Mutating a nanobody against Cas_VVA1548

The target is the putative CRISPR-associated protein Cas_VVA1548: MREMIYLVTRHNGAIEWLRAKGYDGMAEPHLERDQIAGGNLYIGVLPIPMVKEILDAGSRFFLLVLPDLASGQRGQEMTPEEMDRAGAHLLEVKRIEMVPVDS

The starting nanobody, numbered sequentially along its chain, is: QVQLVESGGALVQPGGSLRLSCAASGFTDPVLANRWYRQAPGKEREWVAGINLKVDFASYEDSVKGRFTISRDDARNTVYLQMNSLKPEDTAVYYCAKGVLKSSGSTKQYWGQGTQVTVSS

Structure prediction before any mutation:
């Protein structure tokens, strides 16, 4: 199986920031569940159930922590330097444990 | 001083294979990524493949996926690009690059001089 990095974020400036940090990968702003496969690294923001599915498939997931920055209709791009100053960083989600809620 | 020296470019027929090498020396900052780019005549330089050194994952541009493989030999401080099933549209000058993390916290990319790959019948 071939390992791949997927950049799963809708922020165009975040993609540039990730690539500046050395994470070269395929941009997938809307990852579908059938695209989840083992042996990969997914970086971005996804619903918790999708993150668990990634981990269960034997892949890794890095959560992109984005500061809550004001956006205008044209102001969605940031330089990597602006992202750093705003506190952007990555956290690896190692494990998600979920159990059914029942009575 | 920082140096990146590419080698291995050649003239080959369609369907052929080549292996490019990129020897590095003089790097004192931590390397974040090893990369290959290419530039065809009259076109912009484009990213081809990369390895992130923190997680040791490789990625490829769509048109080379399945045909090209990036790899490295840490003992020789060398990065490779194995190119199989070459097509005329792969004709370009190929550049290796390394992205580093500076002590200031900013990033910088260093470039090699390039090596010419020509795929022609």
């Amino acid at each position: 199986m071939r390992e791949m990095i997927y950049l799963v974020t809708r922020h165009n400036g975040a993609i540039e920031w990730l690539r500046a940090k050395g994470y070269d990968g395929m941009a997938e702003p809307h990852l579908e569940r059938d695209q989840i496969a083992g042996g990969n690294l997914y970086i971005g923001v996804l619903p918790i159930p999708m993150v668990k599915e990634i981990l269960d498939a034997g892949s890794r997931f890095f959560l992109l922590v984005l500061p809550d920055l004001a956006s205008g209709q044209r102001g969605q791009e940031m330089t990597p330097e602006e992202m750093d100053r705003a506190g952007a960083h990555l956290l690896e989600v190692k494990r998600i444990e979920m159990v059914p809620v029942d009575s | 001083q920082v140096q990146l020296v590419e080698s291995g470019g050649a003239l080959v027929q369609p369907g052929g294979s080549l292996r490019l090498s990129c020897a590095a020396s003089g790097f004192t900052d931590p390397v974040l990524a090893n990369r290959w780019y290419r530039q065809a005549p009259g076109k912009e330089r484009e990213w081809v493949a990369g390895i992130n050194l923190k997680v040791d994952f490789a990625s490829y541009e769509d048109s080379v996926k399945g045909r090209f493989t990036i790899s490295r030999d840490d003992a020789r401080n060398t990065v490779y690009l194995q190119m199989n099933s070459l097509k005329p549209e792969d004709t370009a000058v190929y550049y290796c690059a390394k992205g580093v993390l500076k002590s200031s916290g900013s990033t910088k990319q260093y470039w090699g001089q390039g090596t010419q790959v020509t795929v022609s019948s």

The structures and binding outcomes here are all predictions, with no experimental measurements behind them.

Problem: The binder's Val55, in CDR2, rests against the target's Tyr23, Leu41 and Phe62. Is Val55Glu a gain, a loss or neutral for predicted binding?

Solution: A large loss. No reliable binding pose emerges, probably because a charged carboxylate is costly to bury among these hydrophobic side chains.

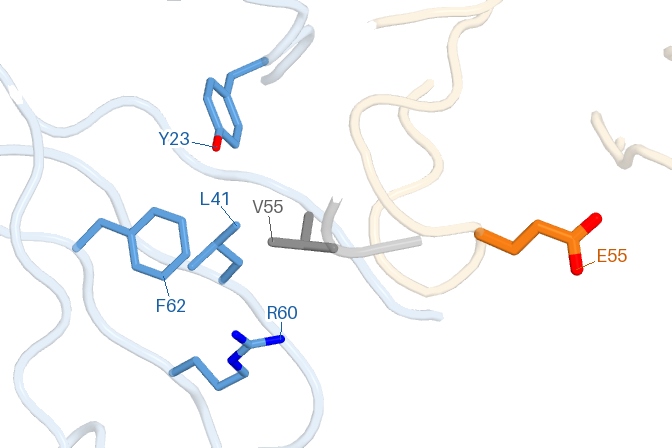
Val55Glu overlaid on the baseline pose, with the old side chain gray, the new one orange, and target Tyr23, Leu41 and Phe62 blue. The close-ups each come from a single predicted structure, whose polar contacts are dashed; a bond that most other predictions lack is treated as absent in the text.

Problem: The binder's Leu53 (CDR2) and Leu101 (CDR3) make no lasting target contact. With Leu53Val and Leu101Glu together, would modelled binding get stronger?

Solution: Yes, it is predicted to strengthen, and this variant becomes the baseline. Val53 stays unengaged, while Glu101 forms a salt bridge with the target's Lys21. That charge pair is a plausible cause, though neither mutation is tested alone.

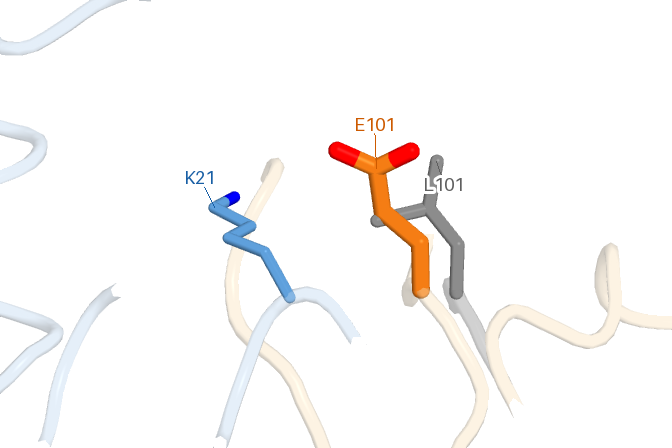
Leu101Glu beside target Lys21.

Problem: The binder's Ser59, in CDR2, hydrogen-bonds to the backbone of target Asp24. Relative to the baseline, is Ser59Arg expected to bind more tightly or more loosely?

Solution: Far more loosely, by prediction. The variant finds no convincing placement, suggesting that long, charged arginine cannot stand in for a small hydroxyl close to the target backbone.

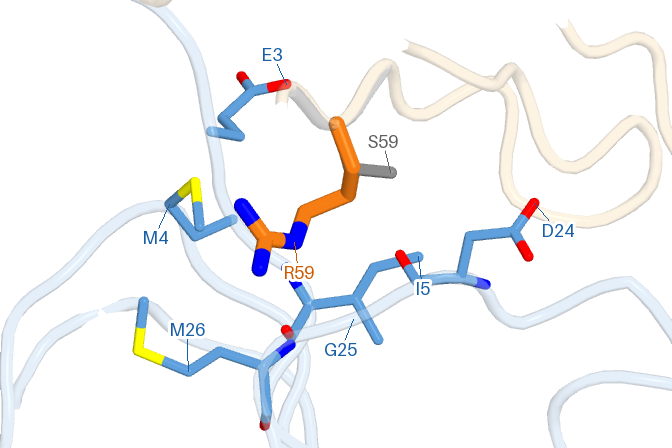
Ser59Arg overlaid on the baseline pose near target Met4, Ile5 and Asp24.

Problem: Ser59Ile replaces the same binder serine and its bond to target Asp24. Is computed binding lower or higher afterward?

Solution: Lower. The nanobody adopts a different pose, with Ile59 against the target's Trp17, Ala20, Lys21 and Asp84. Isoleucine has no hydroxyl, and losing that anchor may destabilize the original arrangement.

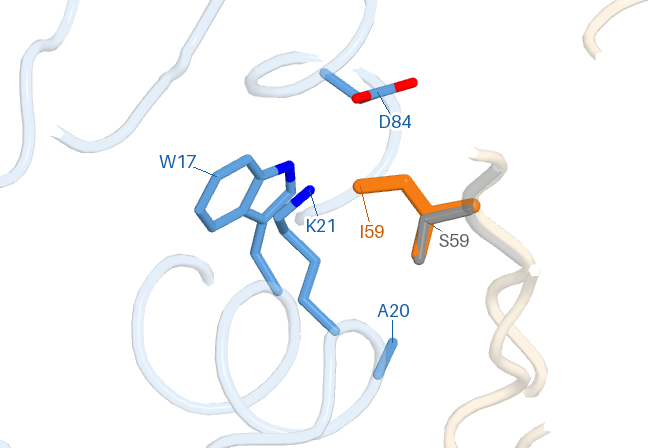
Ser59Ile near target Trp17, Ala20, Lys21 and Asp84, with the baseline binder overlaid on the variant's pose.

Problem: The binder's Arg35, in CDR1, hydrogen-bonds to the backbone of target Arg19 and lies against Asp24, forming a salt bridge. Would you keep Arg35Glu or drop it?

Solution: Drop it; predicted binding suffers badly. No dependable pose remains. Reversing the charge likely turns attraction to Asp24 into repulsion, and it also removes a hydrogen bond donor.

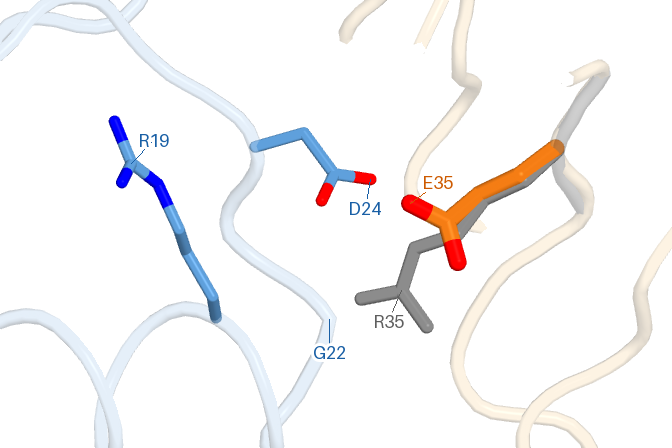
Arg35Glu overlaid on the baseline pose near target Arg19, Gly22 and Asp24.

Problem: The binder's Thr107, in CDR3, touches target Ala20. Is modelled binding impaired by Thr107Ser?

Solution: No, it is roughly preserved, and the baseline retains threonine. Ser107 hydrogen-bonds to the Ala20 backbone, which may offset the packing lost with threonine's methyl group.

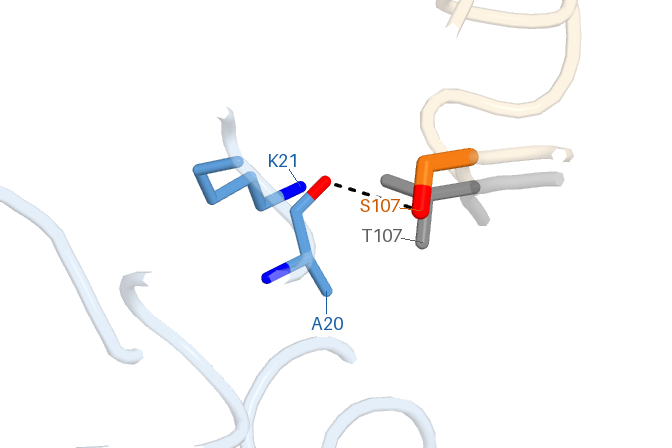
Thr107Ser beside target Ala20 and Lys21.

Problem: The binder's Lys102, also in CDR3, has no consistent partner on the target. Would you label Lys102Leu a gain, a loss or neutral?

Solution: A predicted gain, so it joins the baseline. Leu102 has no consistent partner either, although binder Ser59 adds a hydrogen bond to the backbone of target Ile5. The effect may be indirect, since contacts at position 102 don't explain it.

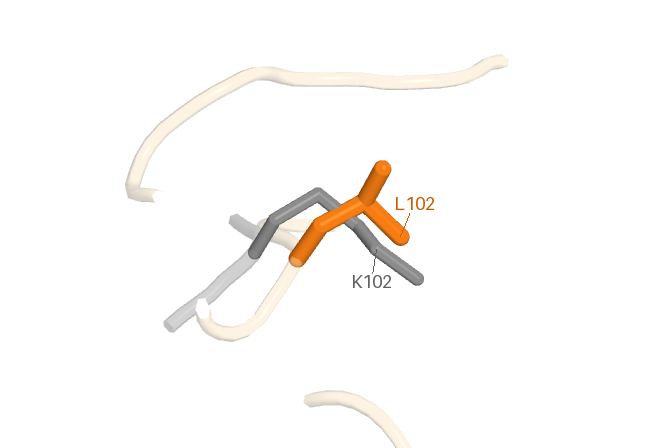
Lys102Leu, with no target residue close enough to draw.

Problem: In CDR2, the binder's Asn52 hydrogen-bonds to the backbone of target Gly22 and touches Gly22 and Tyr23, while binder Val55 meets Tyr23 and Phe62. If the binder carried Asn52Tyr and Val55Trp, would binding be expected to strengthen?

Solution: No, it is predicted to weaken sharply, with no trustworthy pose. Two bulky rings may crowd this patch, and asparagine's amide is gone, but the damage can't be assigned to either mutation alone.

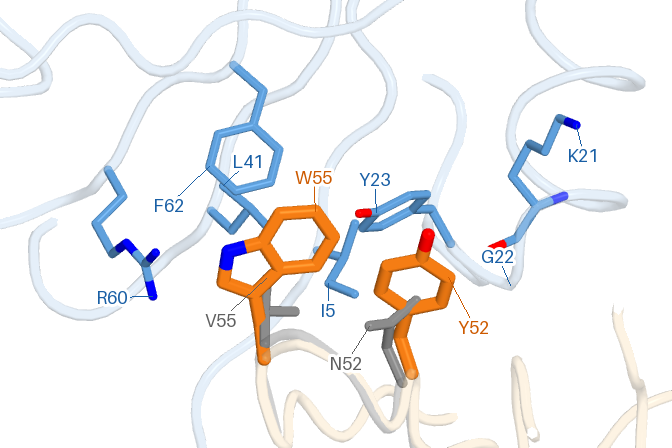
Asn52Tyr and Val55Trp overlaid on the baseline pose near target Gly22, Tyr23, Leu41 and Phe62.

Problem: The binder's Ser59 now bonds to the target backbone at both Ile5 and Asp24. Is Ser59His a tighter or looser binder than the baseline?

Solution: Looser, as modelled. His59 touches target Met4, Asp24 and Gly25 and hydrogen-bonds to the Met26 backbone. Binder Phe57 trades target Arg60 for Met4, and binder Thr107 touches Ala20 again. These contacts apparently fail to replace serine's close backbone bonds.

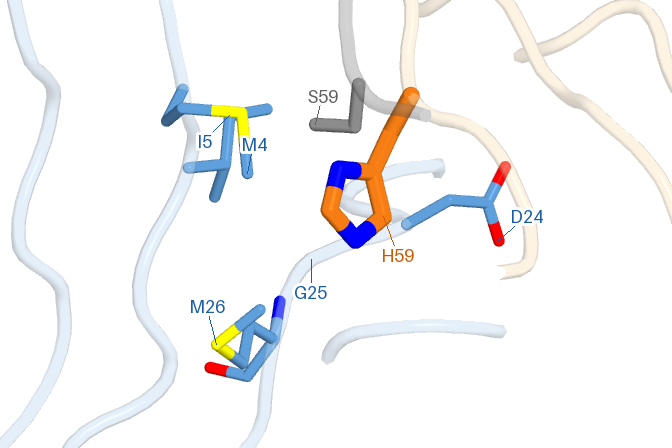
Ser59His among target Met4, Ile5, Asp24, Gly25 and Met26.

Problem: The binder's Phe57, in CDR2, lies across target Glu3, Ile5, Asn40, Leu41 and Arg60. Is predicted binding lower or higher after Phe57His?

Solution: Much lower. The complex has no well-defined pose. Histidine keeps a flat ring but is smaller and more polar, probably a poor match for Ile5 and Leu41.

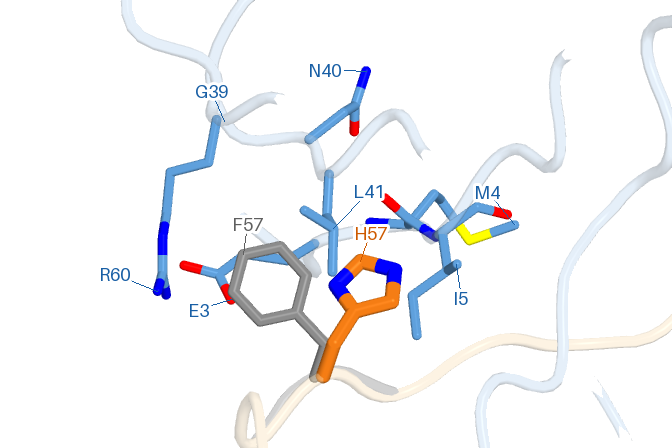
Phe57His overlaid on the baseline pose near target Glu3, Ile5, Asn40, Leu41 and Arg60.

Problem: Phe57Met swaps that same binder ring, seated against target Ile5, Leu41 and their neighbors, for a flexible chain. Would you keep it or drop it?

Solution: Keep it; computed binding improves, making this the baseline. Met57 holds on to target Glu3, Ile5, Asn40 and Leu41, and exchanges Arg60 for Met4. Binder Val55 regains Leu41, binder Ser59 settles against Asp24 but loses its Ile5 bond, and binder Lys65 leaves Met4. Methionine may preserve the hydrophobic contact while following the surface better than a rigid ring.

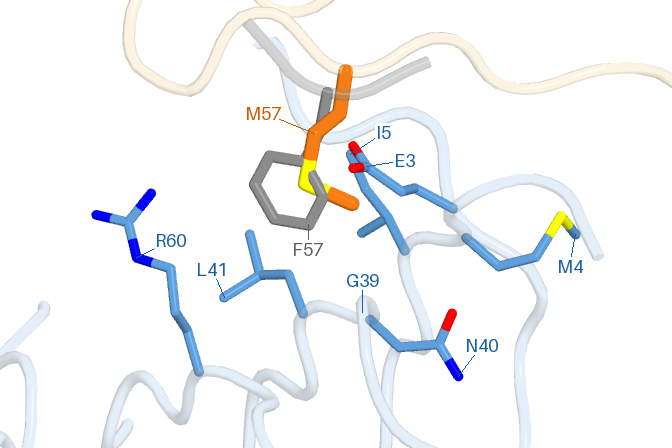
Phe57Met among target Glu3, Met4, Ile5, Asn40, Leu41 and Arg60.

Problem: The binder's Val55 again touches target Tyr23, Leu41 and Phe62. Does Val55Ala count as a gain, a loss or neutral?

Solution: A large predicted loss. Of those three partners, Ala55 keeps only Phe62, though its backbone hydrogen-bonds to target Arg60. Target Met4 passes from binder Met57 back to Lys65, and binder Ser59 loses its packing against Asp24. Alanine is nonpolar but seems too short to fill this patch.

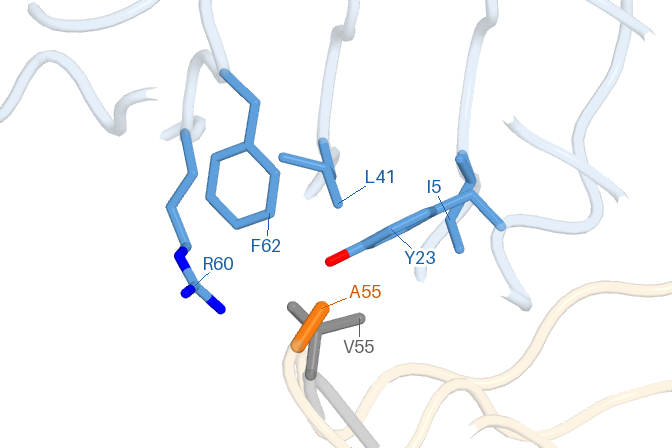
Val55Ala near target Tyr23, Leu41, Arg60 and Phe62.

Problem: The binder's Met57 contacts target Glu3, Met4, Ile5, Asn40 and Leu41, while its Gly105, in CDR3, only grazes target Lys21 and Asp84. Would Met57Ala with Gly105Leu strengthen modelled binding?

Solution: No, it is predicted to weaken greatly. Ala57 reaches only Glu3 and Ile5, and Leu105 leans on Asp84. Binder Asp56 gains a salt bridge to target Arg2, binder Ala58 engages Arg2 and the Glu3 backbone, and binder Ser59 eases off Asp24. Lost packing at 57 or a greasy residue beside Asp84 could each contribute; this variant cannot separate them.

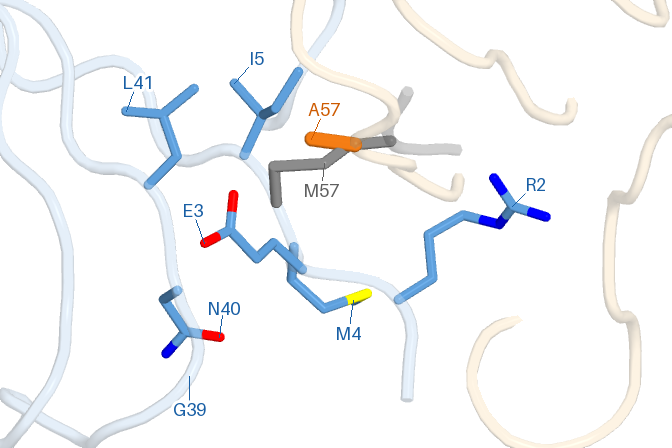
Met57Ala near target Arg2, Glu3, Met4, Ile5, Asn40 and Leu41.

Problem: The binder's Ser59 sits against target Asp24 and bonds to its backbone. Compared with the baseline, does Ser59Tyr bind more tightly or more loosely in the prediction?

Solution: Much more loosely. Tyr59 spreads over target Met4, Asp24, Gly25 and Met26, and binder Gly105 and Thr107 pick up contacts with target Lys21. The Asp24 hydrogen bond is missing, however, probably because tyrosine holds its hydroxyl too far out to do serine's job.

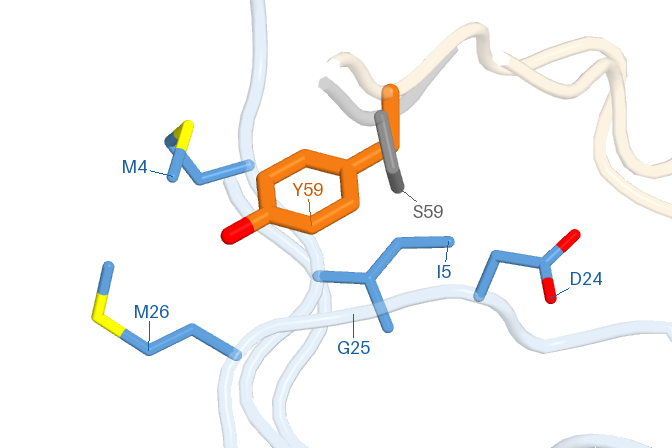
Ser59Tyr among target Met4, Asp24, Gly25 and Met26.

Problem: The binder's Gly50, in CDR2, just brushes target Asp24. After Gly50Arg, is expected binding lower or higher?

Solution: Far lower, and no credible pose is found. Although arginine could in principle pair with Asp24, there is probably too little room for it, and binder Arg35 already engages that charge.

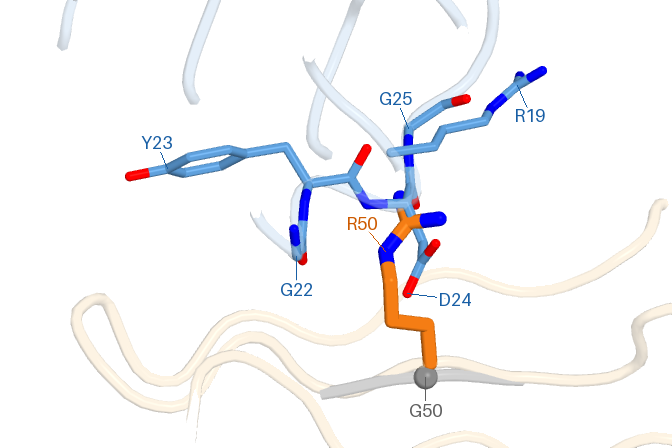
Gly50Arg overlaid on the baseline pose near target Arg19, Gly22, Tyr23 and Asp24.

Problem: Ser59Pro puts a compact ring in place of the binder serine that touches and hydrogen-bonds to target Asp24. Does it impair predicted binding?

Solution: Yes, severely. Pro59 touches target Ile5 and Asp24 without the hydrogen bond. Binder Asn52 shifts its own bond from the Gly22 backbone to that of Asp24, and binder Met57 loses target Asn40. Since even this small replacement fares poorly, serine's hydroxyl likely matters beyond its size, though proline may also strain the backbone.

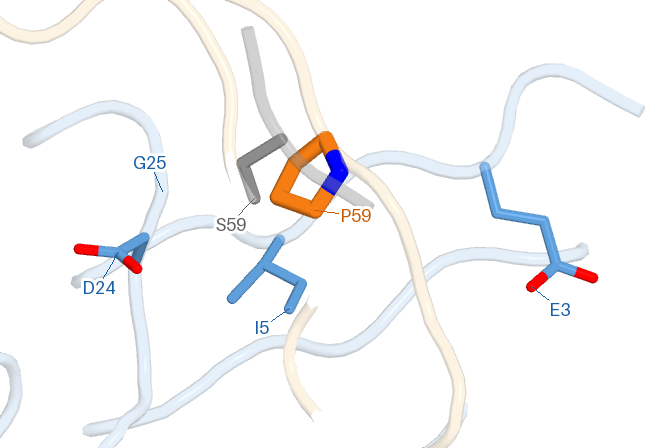
Ser59Pro near target Glu3, Ile5, Asp24 and Gly25.

The best design carries Leu53Val, Phe57Met, Leu101Glu and Lys102Leu, and is predicted to bind far better than the start, with a confidently modelled interface. Its sequence is: QVQLVESGGALVQPGGSLRLSCAASGFTDPVLANRWYRQAPGKEREWVAGINVKVDMASYEDSVKGRFTISRDDARNTVYLQMNSLKPEDTAVYYCAKGVELSSGSTKQYWGQGTQVTVSS

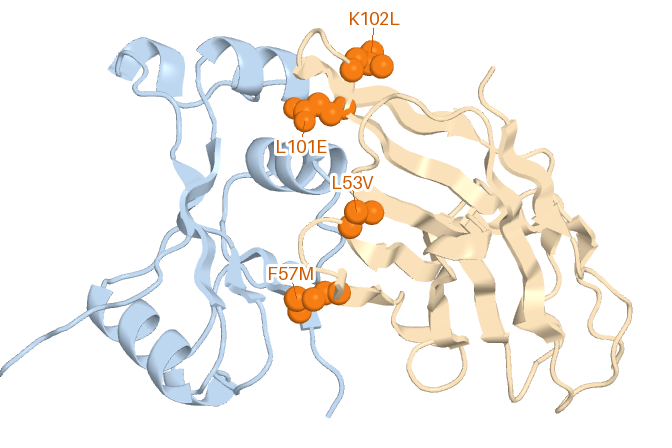
The whole final complex, with the target pale blue, the binder pale orange and side chains that differ from the start as orange spheres.

Against this target, the predictions favor a binder that grips the stretch from Arg19 to Asp24 with well-placed polar groups. Binder Arg35 supplies a positive charge for target Asp24, and binder Arg35, Asn52 and Ser59 hydrogen-bond to the target backbone at Arg19, Gly22 and Asp24, respectively. The binder's Leu32, Ala33 and Trp47 pack along the same stretch.

Next door, they favor nonpolar side chains of moderate size: valine at binder position 55 for target Tyr23, Leu41 and Phe62, and methionine, ahead of phenylalanine, at 57 for the surface around target Ile5 and Leu41. Binder Val53 with Glu101, and Leu102, are also favored, though none holds a steady contact in the final complex.

The changes to avoid, as modelled, are a negative charge at binder position 35 or 55, a shorter side chain at 55, a polar ring at 57 and arginine in place of Gly50. Position 59 is best left as serine, whose small hydroxyl is preferred over every replacement tried, even those that touch more of the target.